# Designing a minibinder for a Yokenella regensburgei transcriptional regulator

The target is a DNA-binding transcriptional regulator from Yokenella regensburgei.

Target sequence: MPEKNEAITIIGEAIKDCGSSCLIYRKKRQRFDVESHQQIFYLIQGSVNVYRKSDDVLTNTVTGPAILGLLQMKMKEKTHYFRCDTDCEMWSLSIHDTNAIFNEKDLWGYAFDLLTHSIYQWYRRSNMIEQKDVYSIVVQHLKYIWEMSTESRTQTSIYSFILRRSHISRSSIHKAICVLKEEGVVKVNRGKLLELSIK

Starting binder: MKNQLDFLILFFEVFKGVVEDVKNKKLKKKAENLAKSMFDEMVKDMEEKVKNKKDKKELKKIKKKMKKQLKEFIKFLKKKFK

Modelled complex:
């Protein structure tokens, strides 16, 4: 989304240019969150996994450049934490100072754009898990994988993808995949999704 | 279906907070359109889950609550940007 990229750049540079911001290098596997630090993060380089605190479900993976923590800054309860998927370079700024520079430089319009993206992503990922049965959960994740680029789809292990993003067992995933194959609506090769014809 | 209501409430809390801090009138229309679009997507997702009369009853109850939330958010926007 072009407007998302513009908003990231404008907000990110404002964070970076704020005198109280700090450049931080975080190592692969390092955990951090908005609640503990009371900070927002401008991810320059690297990838970060986003997990729900309640059950450790992987809800999103974010690759820099990106703004981390903006949605949680506006929430009463901080519900997610981050873990670096690679070594990461990021700027940090307190929630207090972030609100101040957004007011001073009138950046809430750009924040609106980023928040819109974030809350849609969170809702859609949550909806993929909030299904009545394992079959439906698997179907929703296959639809998500199918909408990826062909390159991303061919690199995505169906089992690994679903296992990290849900609490269903590998055997339950296998049973659901077998049913879908028998119905002729899915084609799988070496754990990768080749075809999906579910409406 | 309670998940959709909970997210809609969260959505409106977050965006009320953002709108309160904004000087730009253009955001009124954008926020209104977003709220309606989010509402429509959530309703569609709930309708796809309905399988029986019990689910239809629950859908009707949740939709009523969601319509109230949407109406209150639209009213908030009108007041903020009158």

All structures and binding effects here are computed estimates that only experiments could confirm.

## Along the binder's first two helices

Is Phe11→Pro/Lys49→His bad news for binding? The binder's Phe11 rests on target Ile119, while Lys49 hydrogen-bonds to target Asn127 and the Glu130 backbone.

Prediction: Yes, binding suffers badly, so the starting design remains the running best. Pro11 still touches Ile119, but the pose shifts and His49 only grazes target Gln140 and Lys143. Proline lacks the backbone NH a helix needs, making it the likelier culprit.

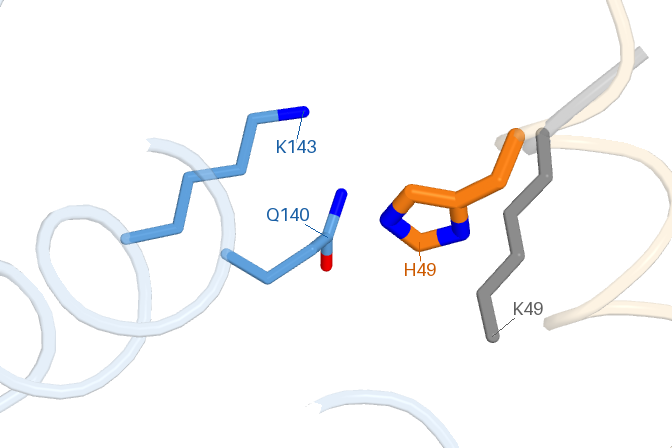
Lys49→His near target Gln140 and Lys143, with the old binder laid onto the new pose (old side chain gray, new orange, target residues blue). Dashes in these pictures mark polar contacts in a single prediction; the description keeps to bonds found in a majority of the models.

Does Leu10→Ile/Glu41→Arg/Met42→Val tighten or loosen the modelled complex? Leu10 touches target Met75, Ile119 and Trp122. Glu41 meets target Tyr120 and pairs with Arg124, and Met42 lies against target Tyr123.

Prediction: Neither; it is essentially unchanged. Ile10 keeps only Trp122, Arg41 loses the salt bridge, and Val42 still reaches Tyr123. The lost contacts appear dispensable.

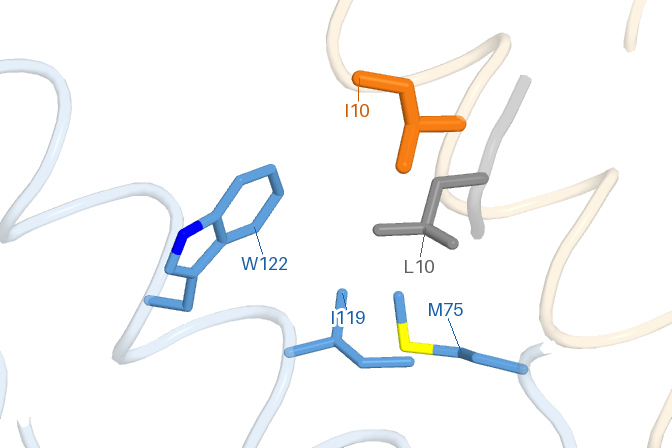
Leu10→Ile with target Met75, Ile119 and Trp122.

Would Leu10→Val/Val18→Tyr/Lys49→Tyr make a stronger or weaker binder? Alongside Leu10's hydrophobic contacts and Lys49's hydrogen bonds, this changes Val18, which sits against target Trp108 and Phe112.

Prediction: Neither; it is comparable. Tyr18 adds target Lys74 and Leu115 and a hydrogen bond to the Leu70 backbone. Val10 keeps only Trp122, and Tyr49 finds no lasting partner. Gains may offset losses, or Lys49 may simply matter little.

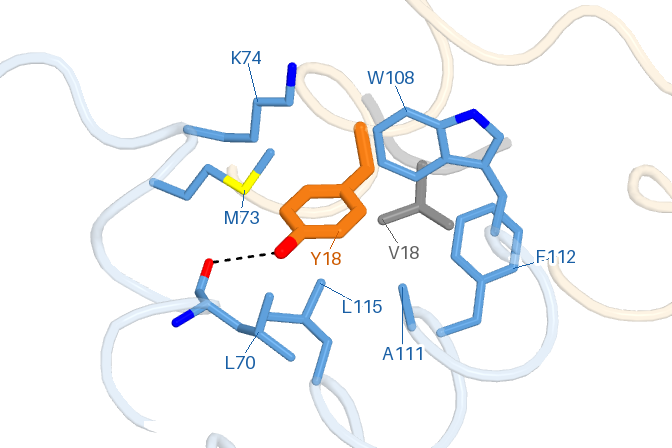
Val18→Tyr among target Leu70, Lys74, Trp108, Phe112 and Leu115.

Is Leu10→Val/Phe15→Lys/Met38→Glu worse at binding than the running best? Leu10 reaches target Trp122, Phe15 covers target Phe112, Leu115, Thr116 and Ile119, and Met38 lies on target Ile119 and Tyr120.

Prediction: Yes, it is worse. Val10 hardly reaches Trp122, Lys15 retains only Phe112 and Thr116, and Glu38 just brushes Thr116. Placing two charges against a largely greasy surface plausibly costs more than they return.

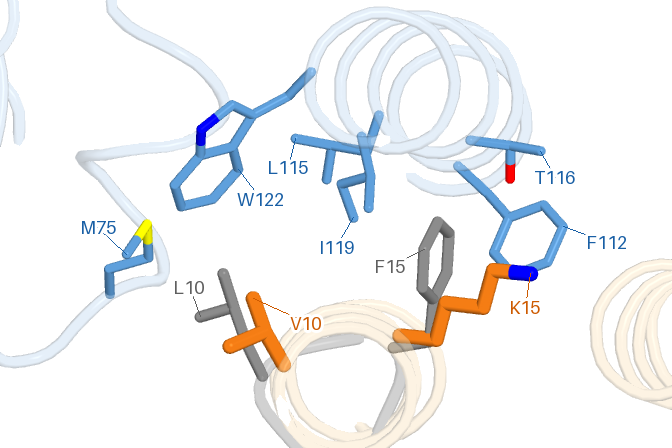
Phe15→Lys and Leu10→Val with target Phe112, Thr116, Ile119 and Trp122.

## The polar rim

Does Lys30→Ala/Asp45→Leu hold the target more firmly than the running best does? On helix 2, Lys30 touches target Phe112 and pairs with Asp113. Asp45 hydrogen-bonds to target Tyr123 and touches Asn127.

Prediction: No, far less firmly. Ala30 scarcely reaches Phe112, and Leu45 meets Tyr123 but cannot accept its hydrogen bond. Helix 2 loses polar anchors near both ends, and either loss could matter.

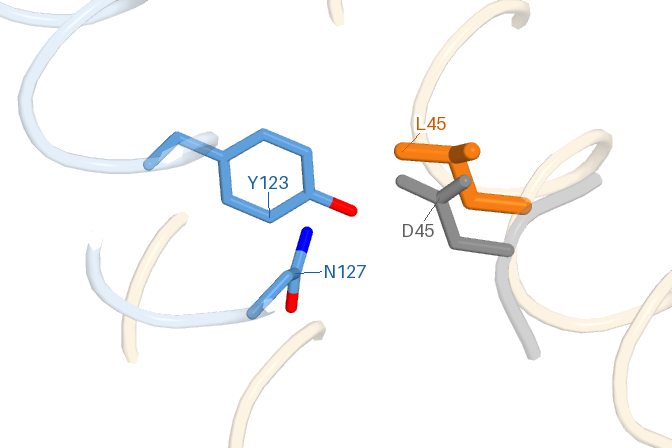
Asp45→Leu with target Tyr123 and Asn127.

Suppose I'm considering ordering Asn3→Arg/Lys30→Leu: does it bind better or worse? Asn3, at the start of helix 1, touches target Glu130, while Lys30 pairs with target Asp113.

Prediction: Worse; binding drops steeply. Arg3 gains a salt bridge to Glu130, and Leu30 keeps Phe112 but loses Asp113. The binder's Gln4 and Ser37 also lose hydrogen bonds. An exposed salt bridge competes with water, so the new one may be worth little.

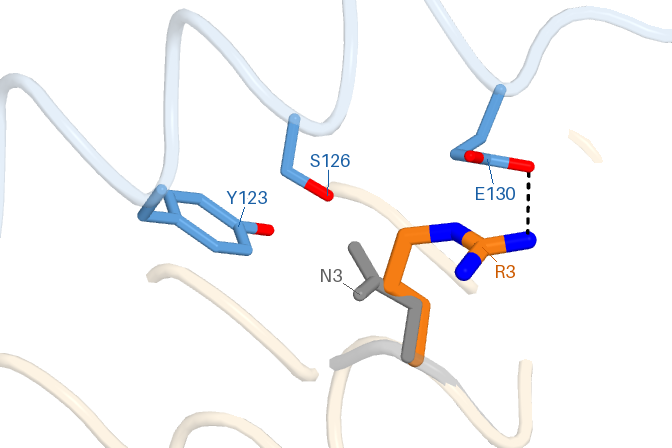
Asn3→Arg with target Tyr123, Ser126 and Glu130.

Does Lys30→Leu/Asp55→Glu spell trouble for binding? Both original residues form salt bridges, Lys30 with target Asp113 and Asp55, on helix 3, with target Lys132.

Prediction: No, the news is neutral. Both bridges vanish, with Leu30 settling against target Gly109 and Phe112. Since Leu30 is tolerated here, suspicion for the previous drop moves to Arg3 or that particular pairing.

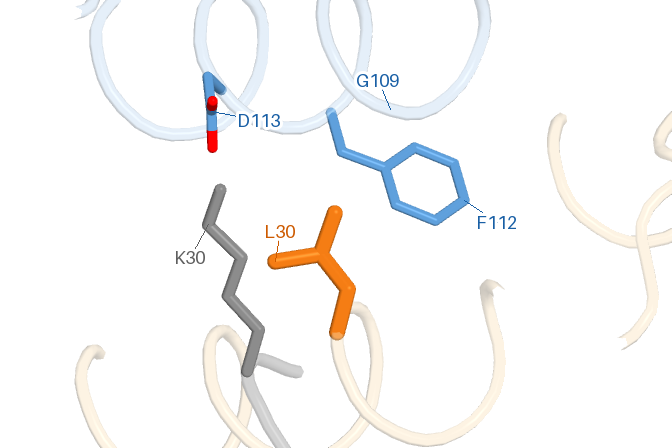
Lys30→Leu with target Gly109, Phe112 and Asp113.

In the model, does Asp21→Asn/Ala31→Pro tighten or loosen the complex? Asp21 pairs with target Lys74 and touches Trp108, and Ala31 faces target Phe112.

Prediction: Neither; it stays about the same. Asn21 gives up the salt bridge but keeps Trp108, and Pro31 still meets Phe112. Proline may be tolerated because it falls early in helix 2, where the backbone NH is less needed.

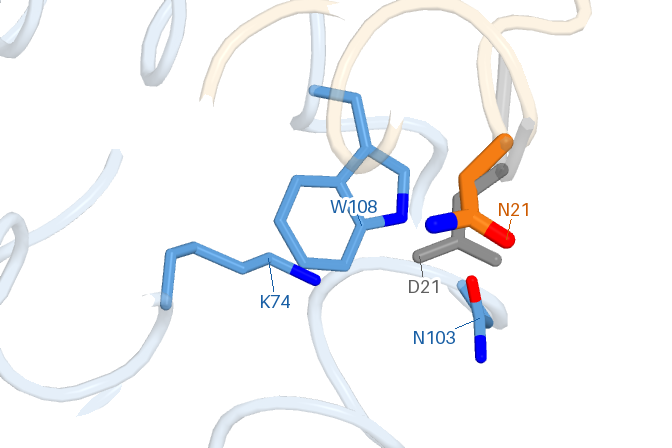
Asp21→Asn with target Lys74, Asn103 and Trp108.

## Around target Trp108 and Phe112

With Gln4→Leu/Val18→Leu, would you call the binder stronger or weaker? Gln4 hydrogen-bonds to target Tyr123 and Asn127, and Val18 touches target Trp108 and Phe112.

Prediction: Much weaker. Leu18 adds target Ala111 and Leu115, but Leu4 can only lean on Tyr123. Bulkier Tyr18 was tolerated, so the missing hydrogen bonds at position 4 seem a better explanation than crowding.

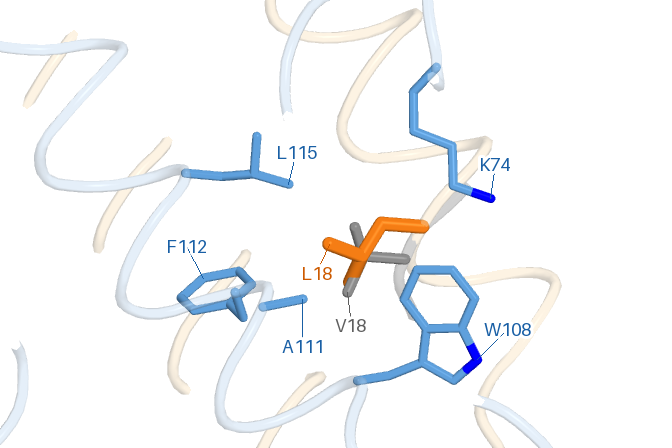
Val18→Leu among target Trp108, Ala111, Phe112 and Leu115.

Does Phe15→Glu/Val22→Ile bind worse than the running best? Phe15 spans the target from Phe112 to Ile119, and Val22, in the loop after helix 1, touches target Trp108.

Prediction: No, it is equivalent. Ile22 keeps Trp108, while Glu15 touches only Phe112. The binder's Phe11 and Val14 pick up target Thr116 and Ile119 respectively, perhaps compensating. Position 15 apparently needs no large hydrophobic ring, and charge alone cannot explain the Lys15 result.

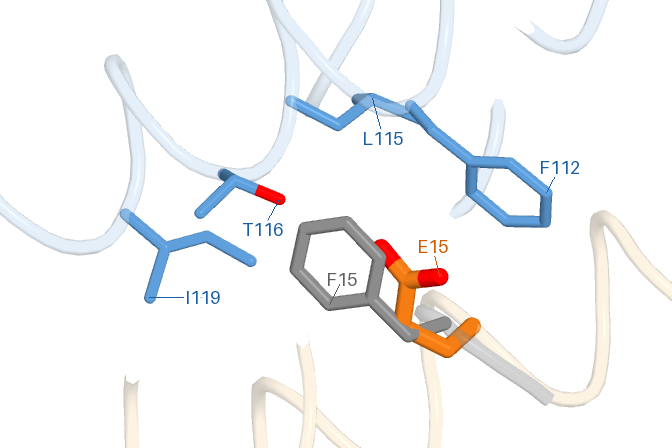
Phe15→Glu with target Phe112, Leu115, Thr116 and Ile119.

I'm curious: does Leu10→Met/Val18→Pro/Asp45→Tyr grip more firmly than the running best? Leu10 and Val18 cover hydrophobic patches around target Trp122 and Trp108, and Asp45 hydrogen-bonds to target Tyr123.

Prediction: No, less firmly. Met10 keeps only Trp122, Pro18 trades target Phe112 for Lys74, and Tyr45 leaves Tyr123 to hydrogen-bond with target Gln131. Proline may strain helix 1, and losing Asp45's bond again accompanies a decline.

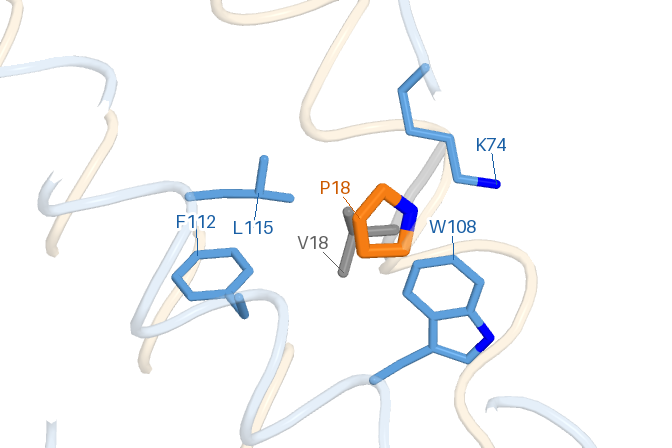
Val18→Pro with target Lys74, Trp108, Phe112 and Leu115.

Before I order Asp21→Ala/Leu27→Phe/Met42→Tyr, should I expect better or worse binding? Asp21 pairs with target Lys74, while Leu27 and Met42 rest on target Phe112 and Tyr123 respectively.

Prediction: Neither; it's about the same. Ala21 keeps target Trp108, Phe27 adds target Gly109, and Tyr42 stays on Tyr123. Once again, the Lys74 salt bridge looks optional.

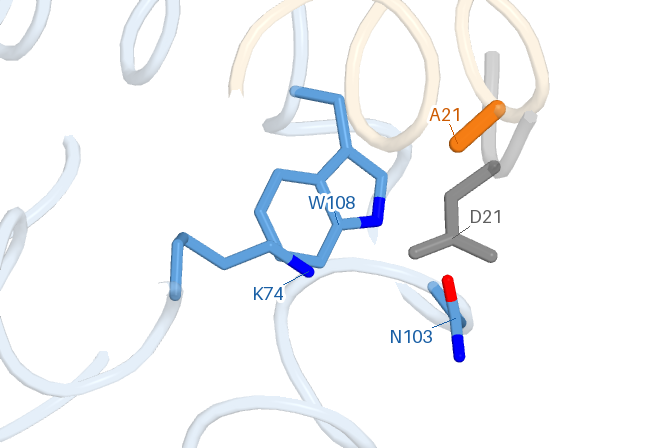
Asp21→Ala with target Lys74, Asn103 and Trp108.

Is Glu13→Gln/Phe15→Lys/Glu41→Gly bad news for binding? Glu13 only skims target Lys76, Phe15 covers the patch around target Thr116, and Glu41 engages target Tyr120 and Arg124.

Prediction: Yes, binding suffers. Lys15 hydrogen-bonds to Thr116 and the target's Phe112 backbone but leaves Leu115 and Ile119, while Gln13 and Gly41 make no stable contact. Both Lys15 mutants decline, though flexible glycine could also weaken helix 2.

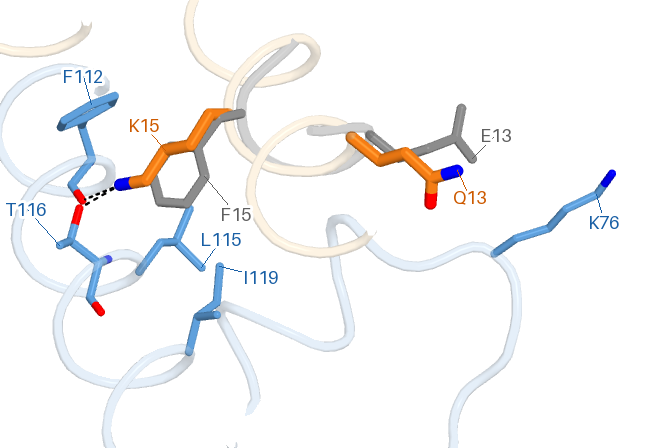
Phe15→Lys and Glu13→Gln with target Lys76, Phe112 and Thr116.

Does Phe15→Tyr/Leu27→Met/Lys80→Arg tighten or loosen the computed complex? Phe15 and Leu27 both touch target Phe112, while Lys80 has no regular partner on the target.

Prediction: Neither; it is roughly unchanged. Tyr15 hydrogen-bonds to target Thr116 but loses Leu115, possibly an even trade. Met27 keeps Phe112, and Arg80 remains uninvolved.

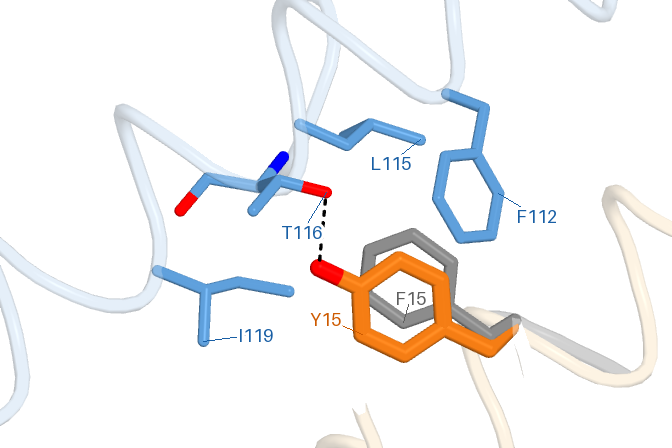
Phe15→Tyr with target Phe112, Leu115, Thr116 and Ile119.

## Along the target helix from Trp108 to Asn127

Would Phe7→Leu/Lys30→Ile/Met38→Leu give a stronger or weaker binder? Phe7 nestles against target Trp122, Tyr123 and Ser126. Lys30 engages target Phe112 and Asp113, and Met38 covers target Ile119 and Tyr120.

Prediction: Far weaker. Leu7 keeps only Trp122, Leu38 only Tyr120, and Ile30 hardly meets Phe112. Packing thins at all three sites, suggesting that shape matters as well as hydrophobicity.

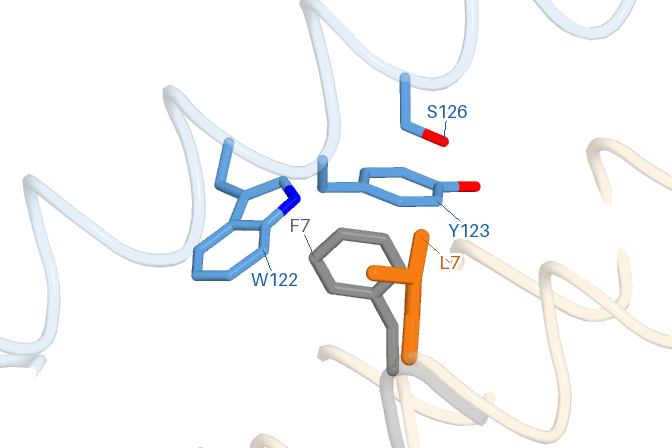
Phe7→Leu with target Trp122, Tyr123 and Ser126.

Is Phe7→Tyr/Phe11→Leu/Val14→Glu a poorer binder than the running best? On helix 1, Phe7 sits by target Trp122, Phe11 on target Ile119, and Val14 against target Leu71, Lys74 and Leu115.

Prediction: Yes, much poorer. Tyr7 keeps its packing and adds a hydrogen bond to target Ser126, and Leu11 still meets Ile119. Glu14 now lies against Leu71 and Ile119. Burying a carboxylate there is a likely cost, although no mutant isolates it.

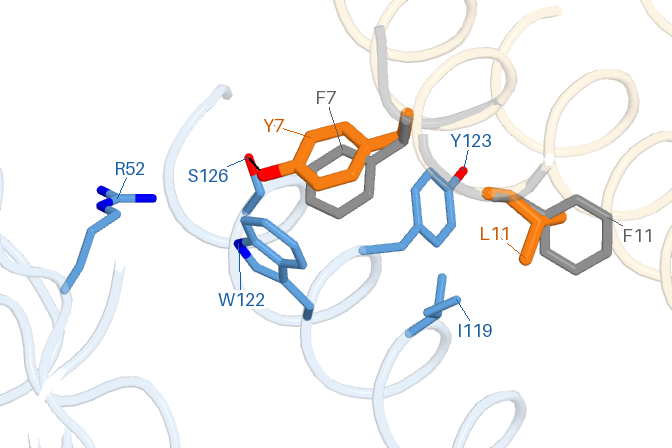
Phe7→Tyr and Phe11→Leu with target Ile119, Trp122, Tyr123 and Ser126.

Does Phe15→His/Val18→Ala leave the target more firmly bound than the running best does? Phe15 covers target Phe112, Leu115, Thr116 and Ile119, and Val18 touches target Trp108 and Phe112.

Prediction: Yes, more firmly, and this mutant becomes the running best. His15 rests on Leu115 and hydrogen-bonds to Thr116, while Ala18 keeps both aromatic neighbors. Tyr15 and Lys15 also bonded to Thr116 without a predicted gain, so that bond is an incomplete explanation. The smaller pair may let helix 1 sit more snugly.

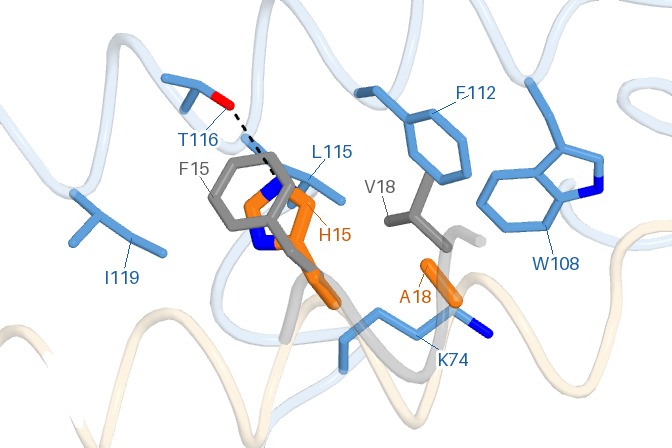
Phe15→His and Val18→Ala with target Trp108, Phe112, Leu115 and Thr116.

If I order Gln4→Glu/Gly17→Asn/Lys30→His on this new background, should it bind better or worse? Here Gln4 hydrogen-bonds to target Tyr123, and Gly17 only grazes target Lys74. Lys30 bonds to the target's Gly109 backbone and pairs with Asp113.

Prediction: Better; binding improves, and these substitutions are kept. Glu4 preserves the Tyr123 bond, and Asn17 lies against Lys74 and hydrogen-bonds to its backbone. His30 bonds to both Gly109 and Asp113 while touching target Phe112. Adding contacts while preserving polar anchors probably helps, but the credit cannot be divided.

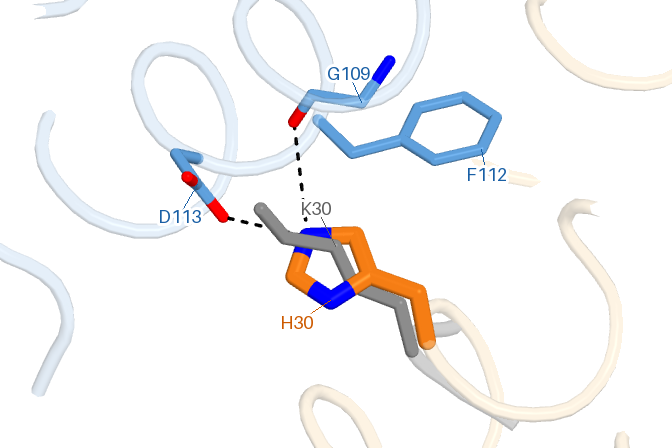
Lys30→His with target Gly109, Phe112 and Asp113.

## What this target wants from a binder

The overall best design carries Gln4→Glu/Phe15→His/Gly17→Asn/Val18→Ala/Lys30→His. It has a confidently modelled interface and is predicted to bind far better than the start.

Final binder: MKNELDFLILFFEVHKNAVEDVKNKKLKKHAENLAKSMFDEMVKDMEEKVKNKKDKKELKKIKKKMKKQLKEFIKFLKKKFK

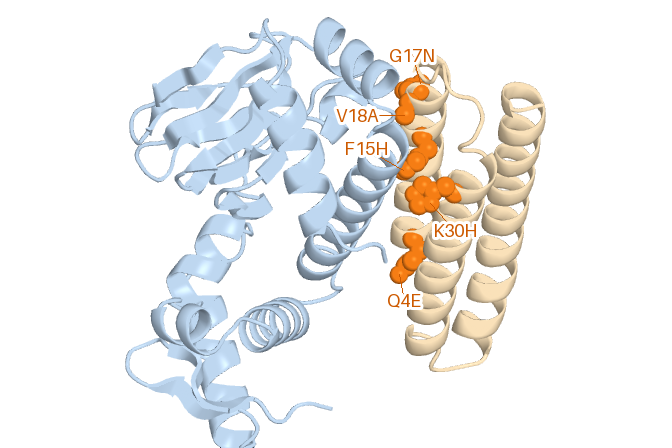
The final complex, with the target pale blue, the binder pale orange and side chains that differ from the start as orange spheres.

The predictions favor a hydrophobic core: binder Phe7 against target Trp122 and Tyr123, Phe11 and Val14 around target Ile119, and Met38 on target Tyr120. Every mutant altering these positions is predicted to bind worse, though always with other substitutions present.

Around that core, the predictions favor hydrogen-bonding side chains: binder Glu4 and Asp45 for target Tyr123, Asn17 for the target's Lys74 backbone, and His30 for target Gly109 and Asp113. Near target Phe112 and Thr116, they favor compact His15 paired with small Ala18. Binder positions 21, 27 and 42 look permissive, and the salt bridges at 21, 41 and 55 appear optional.

The modelled results argue against proline within helix 1, charge at binder positions 14 and 38, Arg3, Lys15, and hydrophobic replacements at 4 and 45. Because every substitution came with others, each of these preferences remains an inference.